The target was a Nudix hydrolase domain-containing protein from Candidatus Uhrbacteria: MATRREVSSGGIVFKVTKKGVAVAFIRDSVGKWTFPKGHVERGETIERTARREVREETALKNLRLVRKLGKITITFEDRHVRKGDTVVKDIHYFLFEAPPNARVKRLVPMESGEQIQAARWVGLKETNQLSAYEDMEIIVEKAVLLIARQVRKRHKKNPFS

The starting design was a 63-residue minibinder: MIIFSFSSRDDDGRRRRISVELYDEKSNPSEIIRILERLIKFFKENGANLSEVEKELRDFFSD

This is the structural model for those sequences.
Amino acid sequence: MATRREVSSGGIVFKVTKKGVAVAFIRDSVGKWTFPKGHVERGETIERTARREVREETALKNLRLVRKLGKITITFEDRHVRKGDTVVKDIHYFLFEAPPNARVKRLVPMESGEQIQAARWVGLKETNQLSAYEDMEIIVEKAVLLIARQVRKRHKKNPFS
Amino acid sequence: MIIFSFSSRDDDGRRRRISVELYDEKSNPSEIIRILERLIKFFKENGANLSEVEKELRDFFSD
């Protein structure tokens, strides 16, 4: 019996605009709304991985790291590739802030060959409802709370905001 | 650091263990309570009986 470990990293990205706070979402290959993530490459830190995956999946760049959010670890027994092995998947998440004018881009093909935009900005209060994966619920709630705190602190310290 | 660990089943009924580690060392009690309430809701929606755990958490965080 052996253990196989897979390590991924991703990012939740927000921006603060005159209309309010928005959070970047992507639509994944099974049609669910979630956040960018991907495997950590050799020699790459988990923060750099998160930034690269966000850029690849949304075109967002110039991100300010706000906070490390946490890590999701999923452990299960492999039934297919190496039957009897334990698989441990680690997925790290970071909270980033994008510039207020940042735009997302994610073109994916449909079955017809048409391309659709599979990324969008979503209001802060709709974020929990749109996030599709149950294992993400705690990380997303933490992110929402932290974003709200960031915005409140800016209003207190900056009288012109 | 705060760690939550629990068992879950995927869409095929396969058993998996999920652990969530939160890295925020400065979380205040009200934020921790909201996160725990979300977790309790998740367990209840998956058929777990959490009445004793729920009571213990509320007692722990009571003023």

The site combined a strand edge with a helical face. The binder's second strand paired with target K71, T73 and T75, while its first helix lay against target I138 and L145. Acidic target residues (E134, D135, E137, E141) lined one end of the site, and basic ones (R67, K142, R149) the other. All structures were computer models, and their effects on binding were predicted, not measured. Each trial applied swaps to the best binder so far, the working design.

The first trial made R17->N and E31->I. R17 paired through its backbone with target T75; E31 lay against target L145 and formed a salt bridge with R149. The variant was predicted to bind as strongly as the starting design, which was retained. N17 kept the pairing, which needs no particular side chain, and I31 kept the packing without the bridge.

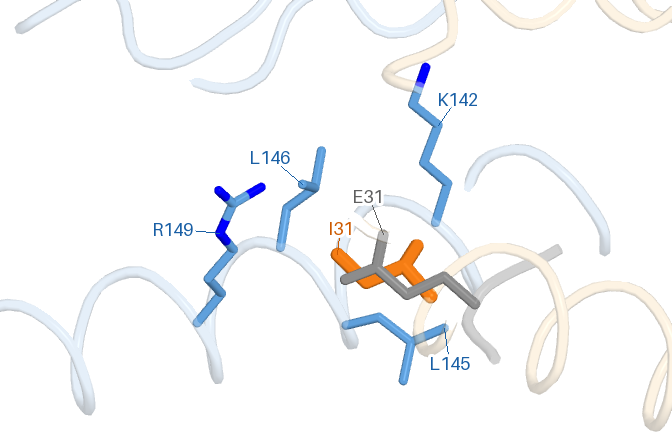
E31->I near target L145 and R149, with the old side chain gray, the new one orange and target residues blue. In every panel, a dashed line is a polar contact in that particular model; the text counts only contacts that most of the models share.

The second trial made I18->V and S19->K in the pairing strand. I18 rested on target I74 and D135, and S19 shared a backbone hydrogen bond with target T73. The modelled interaction was strengthened, and both swaps were carried forward. V18 only grazed the target, whereas K19 kept the bond and added packing on T73. Valine's preference for strands may also have helped.

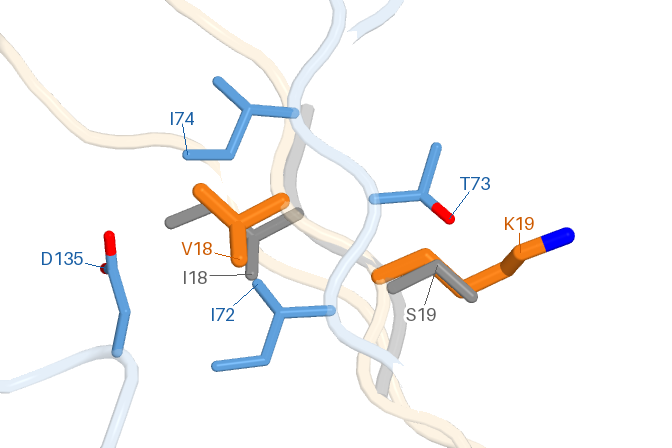
I18->V and S19->K beside target I72, T73, I74 and D135.

Next came F6->Y and D12->K. F6 lay on target E134 and D135, and the loop residue D12 brushed target R79. Predicted binding strength was higher, and this became the working design. Y6 made only slight contact and K12 no steady contact, leaving the gain largely unexplained, although binder R14 no longer sat near the like-charged target R79.

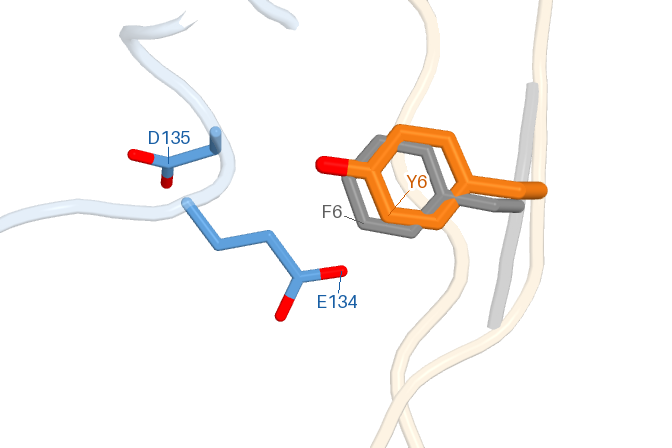
F6->Y beside target E134 and D135.

The fourth trial made Y6->A and R14->K, replacing a light contact with target E134 and D135 and packing on target F76. Expected affinity fell sharply, and the swaps were dropped. No reliable bound arrangement emerged, so contacts offered no explanation; losing an aromatic ring might have unsettled the binder's own sheet.

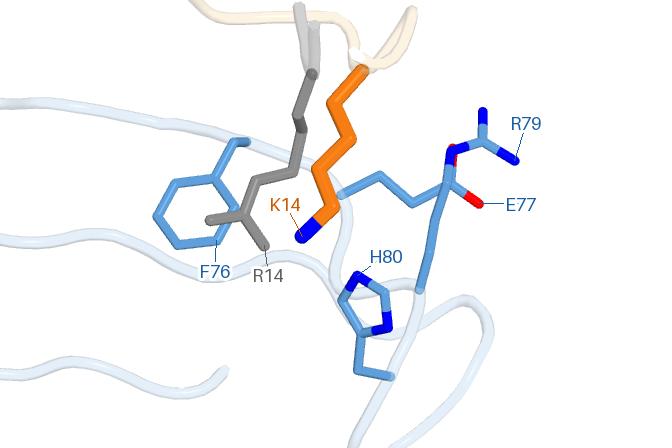
R14->K near target F76, E77, R79 and H80.

The fifth trial made R34->E and R38->K in the helix. R34 rested on target L145, while R38 covered target I138 and bridged to E137 and E141. The modelled grip was about the same, and the working design stood. K38 retained only target E141. E34 gained a salt bridge to target R149 as binder E31 lost its own, suggesting that contacts had mostly been redistributed.

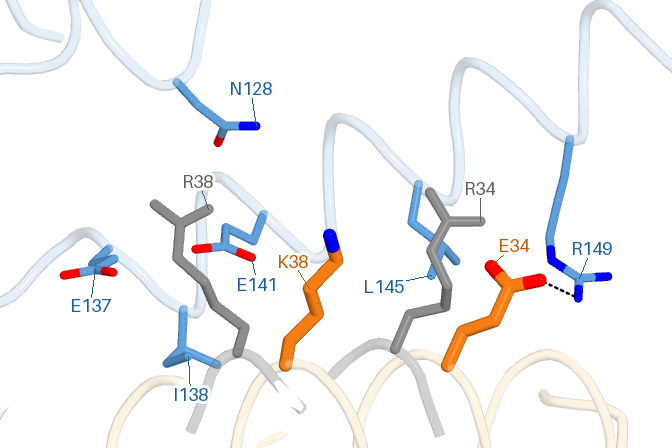
R34->E and R38->K along target E137, I138, E141, L145 and R149.

In the sixth trial, L22->V accompanied R38->V. L22 lay against target I138, I139 and K142, and R38 again had its two salt bridges. The variant was predicted to bind less strongly and was discarded. V22 no longer reached target I139, and V38 made no bridges. Since the lysine variant had held level, the missing charge at 38 was a plausible cause, as was the shorter reach at 22.

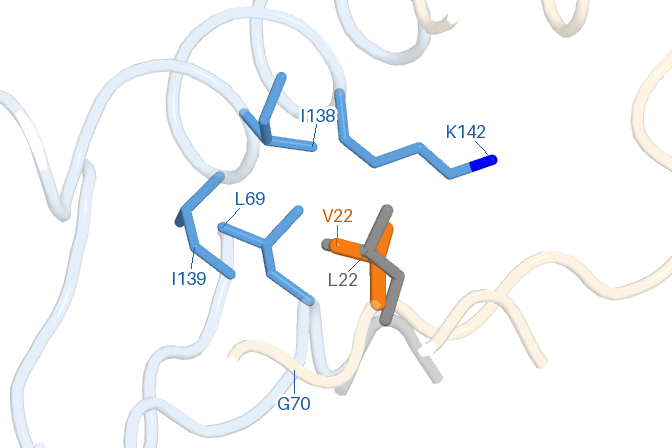
L22->V among target L69, G70, I138, I139 and K142.

The seventh trial made K12->D and R15->K. K12 had no lasting contact, and R15 just grazed target F76. The computed interaction was preserved, and neither swap was adopted. D12 stayed clear of the target and K15 only skimmed it, suggesting that the charge at 12 mattered little.

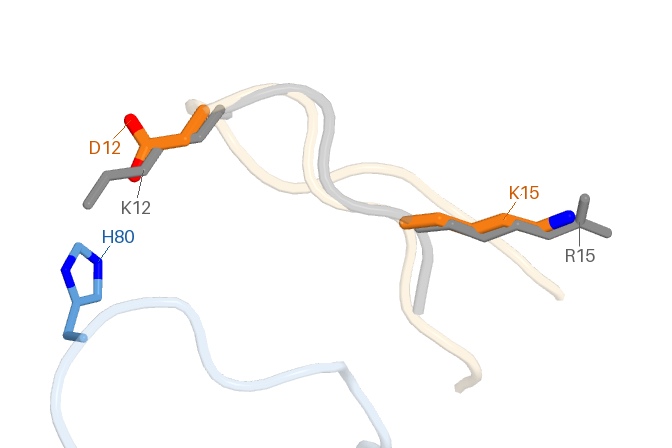
K12->D and R15->K, with target H80.

F4->Y and V20->T followed, at residues resting on target I138 and I139, respectively. Predicted binding strength was level with that of the working design, which stayed. Both contacts survived, probably because each replacement closely resembled the original in shape.

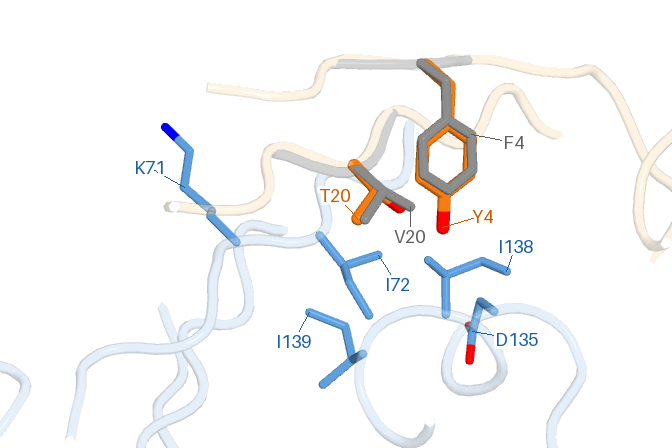
F4->Y and V20->T near target I72, I138 and I139.

The ninth trial made V20->W and N28->Y. V20 sat on target I139, and the loop residue N28 lightly touched target R149. Expected affinity fell, and the pair was rejected. W20 reached target I72, D135 and I138, and Y28 lay on R149, but binder F4 lost target I138 and binder L22 lost target K142. The bulky indole may have displaced its neighbours.

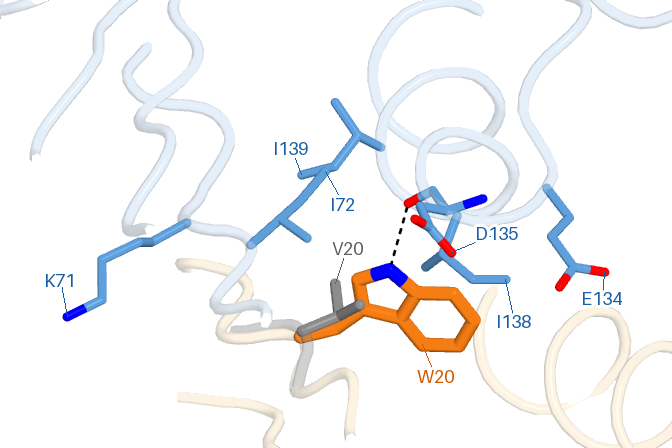
V20->W among target I72, D135, I138 and I139.

The tenth trial made K26->D and F42->V. K26, in a loop, brushed target R67 and R149, while F42 lay on target E134 and E137. The binder was predicted to grip better, and both swaps were kept. D26 formed salt bridges with target R67, K142 and R149, while V42 preserved the old contacts. Replacing a positive charge with a negative one beside this basic cluster was the likelier explanation.

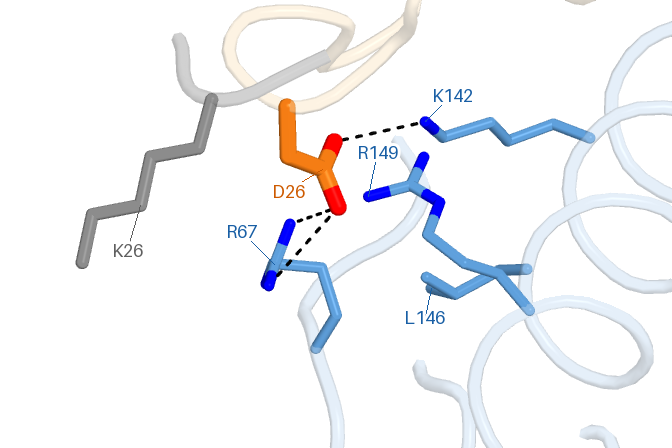
K26->D facing target R67, K142 and R149.

The eleventh trial made S8->V and I35->V. S8 grazed target E134, and I35, in the helix, rested on target L145. The variant was predicted to bind far less strongly and was set aside. V8 still grazed E134, but V35 scarcely reached L145, and binder L22 and D26 lost contacts with target K142. Shortening residue 35 may have loosened the packing across this region.

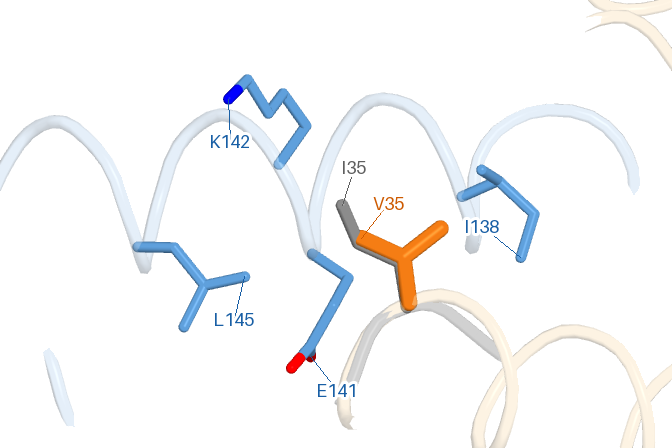
I35->V near target I138, K142 and L145.

The twelfth trial made Y23->P and N46->D. Y23 lay against target L69 and paired with its backbone; N46 hydrogen-bonded to target E134. The modelled interaction was weakened, and the working design remained. P23 exchanged the L69 contacts for a backbone hydrogen bond to target K142, and D46 placed a negative charge beside E134. Either lost pairing or repulsion could have been responsible.

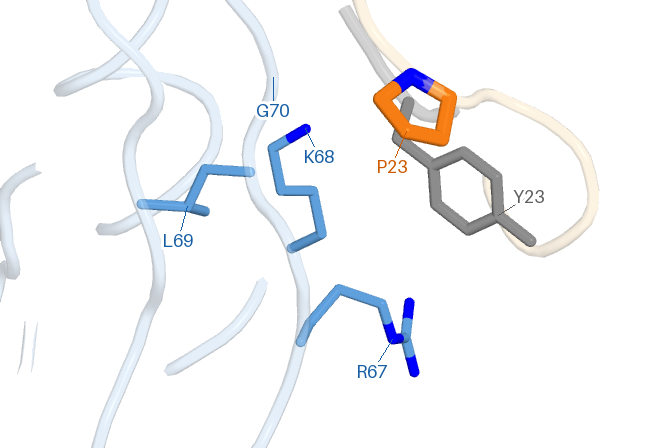
Y23->P beside target R67, K68, L69 and G70.

The thirteenth trial combined E45->A with N46->D. E45 sat near the like-charged target E134 and E137, and N46 bonded to E134. Predicted binding strength was lower, so neither was retained. A45 removed one unfavorable charge, but D46 introduced another and lost the hydrogen bond, which apparently outweighed any relief.

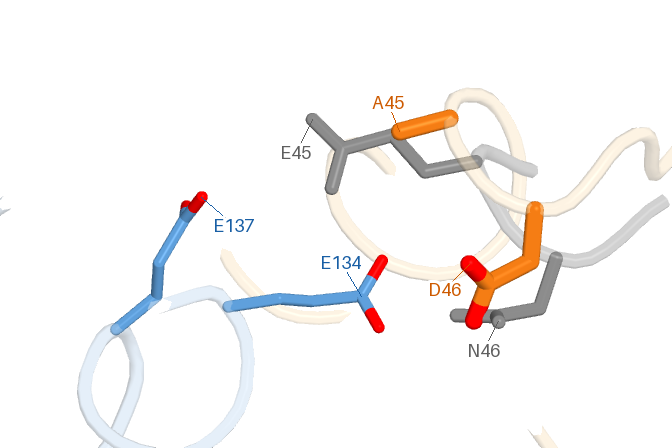
E45->A and N46->D opposite target E134 and E137.

D26->K and S27->D came next. D26 bridged to target R67, K142 and R149, and S27 hydrogen-bonded to K142. Expected affinity fell, and the swaps were dropped. D27 took over the bridges to K142 and R149 but not R67, while K26 made little contact. The acid seemed better placed at 26, though the returning lysine may itself have been repelled.

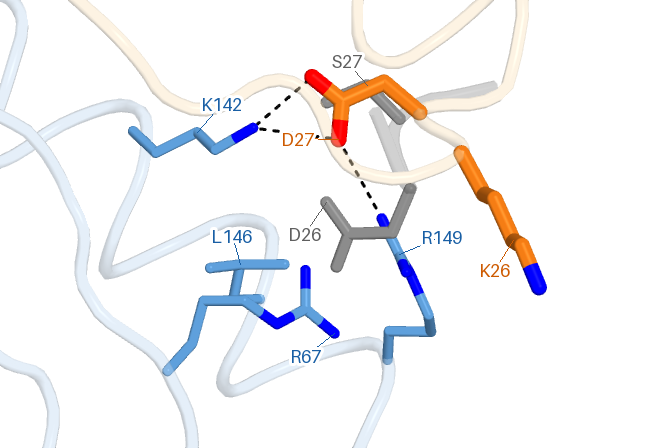
D26->K and S27->D near target R67, K142 and R149.

The fifteenth trial paired Y23->P with S27->L, at the residues bonded to target L69 and K142, respectively. The modelled grip improved, and this became the working design. The backbone of P23 bonded to K142, and both L27 and binder I35 packed against that lysine, probably along its nonpolar stem. Proline was thus tolerated here, suggesting that D46 had been the liability in the twelfth trial.

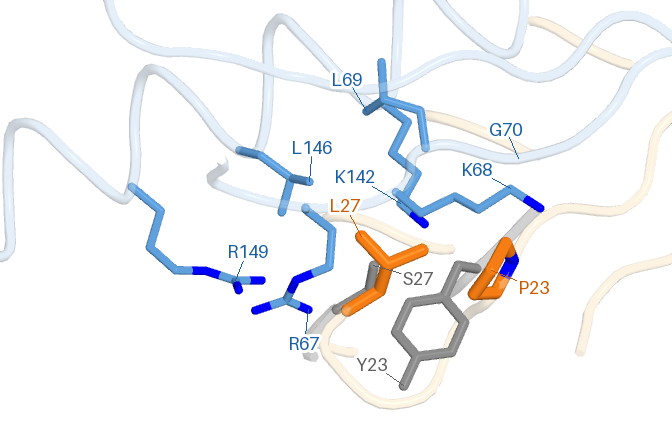
Y23->P and S27->L near target R67, L69, K142 and R149.

The sixteenth trial made R15->P and N46->D. R15 skimmed target F76, and N46 still bonded to target E134. The variant was predicted to bind less strongly and was rejected. P15 remained peripheral, D46 again faced a like charge, and binder S8 lost a hydrogen bond to E134. Although never tested alone, D46 had lowered predicted binding in every combination, pointing to repulsion.

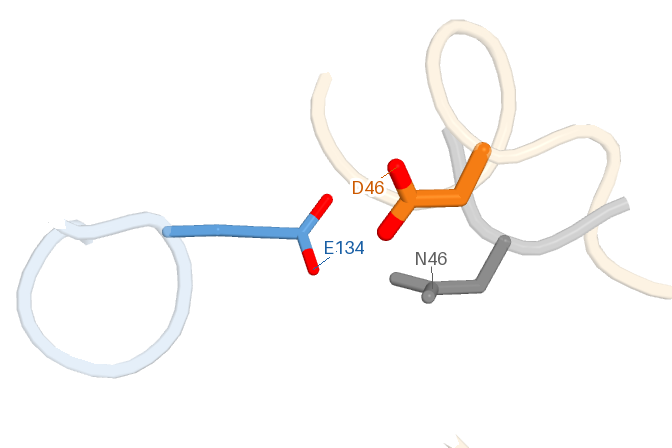
N46->D beside target E134.

The best design came from the fifteenth trial and was predicted, with a confidently modelled interface, to bind far more strongly than the start. It carried F6->Y, D12->K, I18->V, S19->K, Y23->P, K26->D, S27->L and F42->V.

Its sequence was: MIIFSYSSRDDKGRRRRVKVELPDEDLNPSEIIRILERLIKVFKENGANLSEVEKELRDFFSD

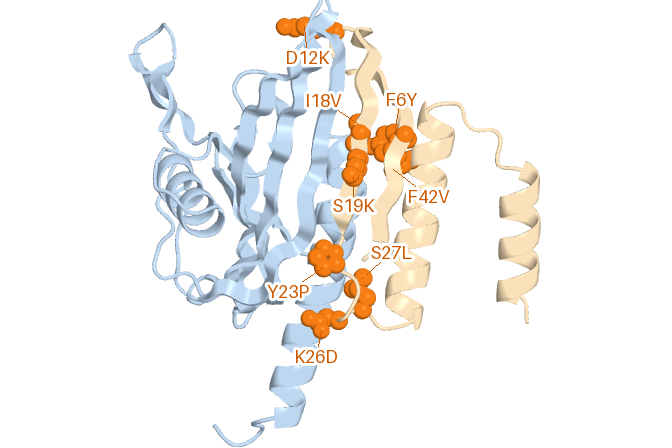
The final complex, with the target pale blue, the binder pale orange and the changed side chains as orange spheres.

Overall, the predictions favored a binder whose residues 17, 19 and 21 paired through the backbone with target T75, T73 and K71. Beside this strand, they favored an aromatic ring at binder position 4, a small branched residue at 20, and leucine or isoleucine at 22, 27 and 35, covering the region of target I138, K142 and L145. Preferred charges complemented the target: an acid at binder 26 facing the basic cluster, a base at 38 facing target E141, and a neutral hydrogen-bonding residue at 46 facing target E134. With the caveat that swaps came in pairs, the predictions argued against an acid at 46, a bulky ring at 20, shortening 22 or 35, valine at 38, and combining alanine at 6 with lysine at 14.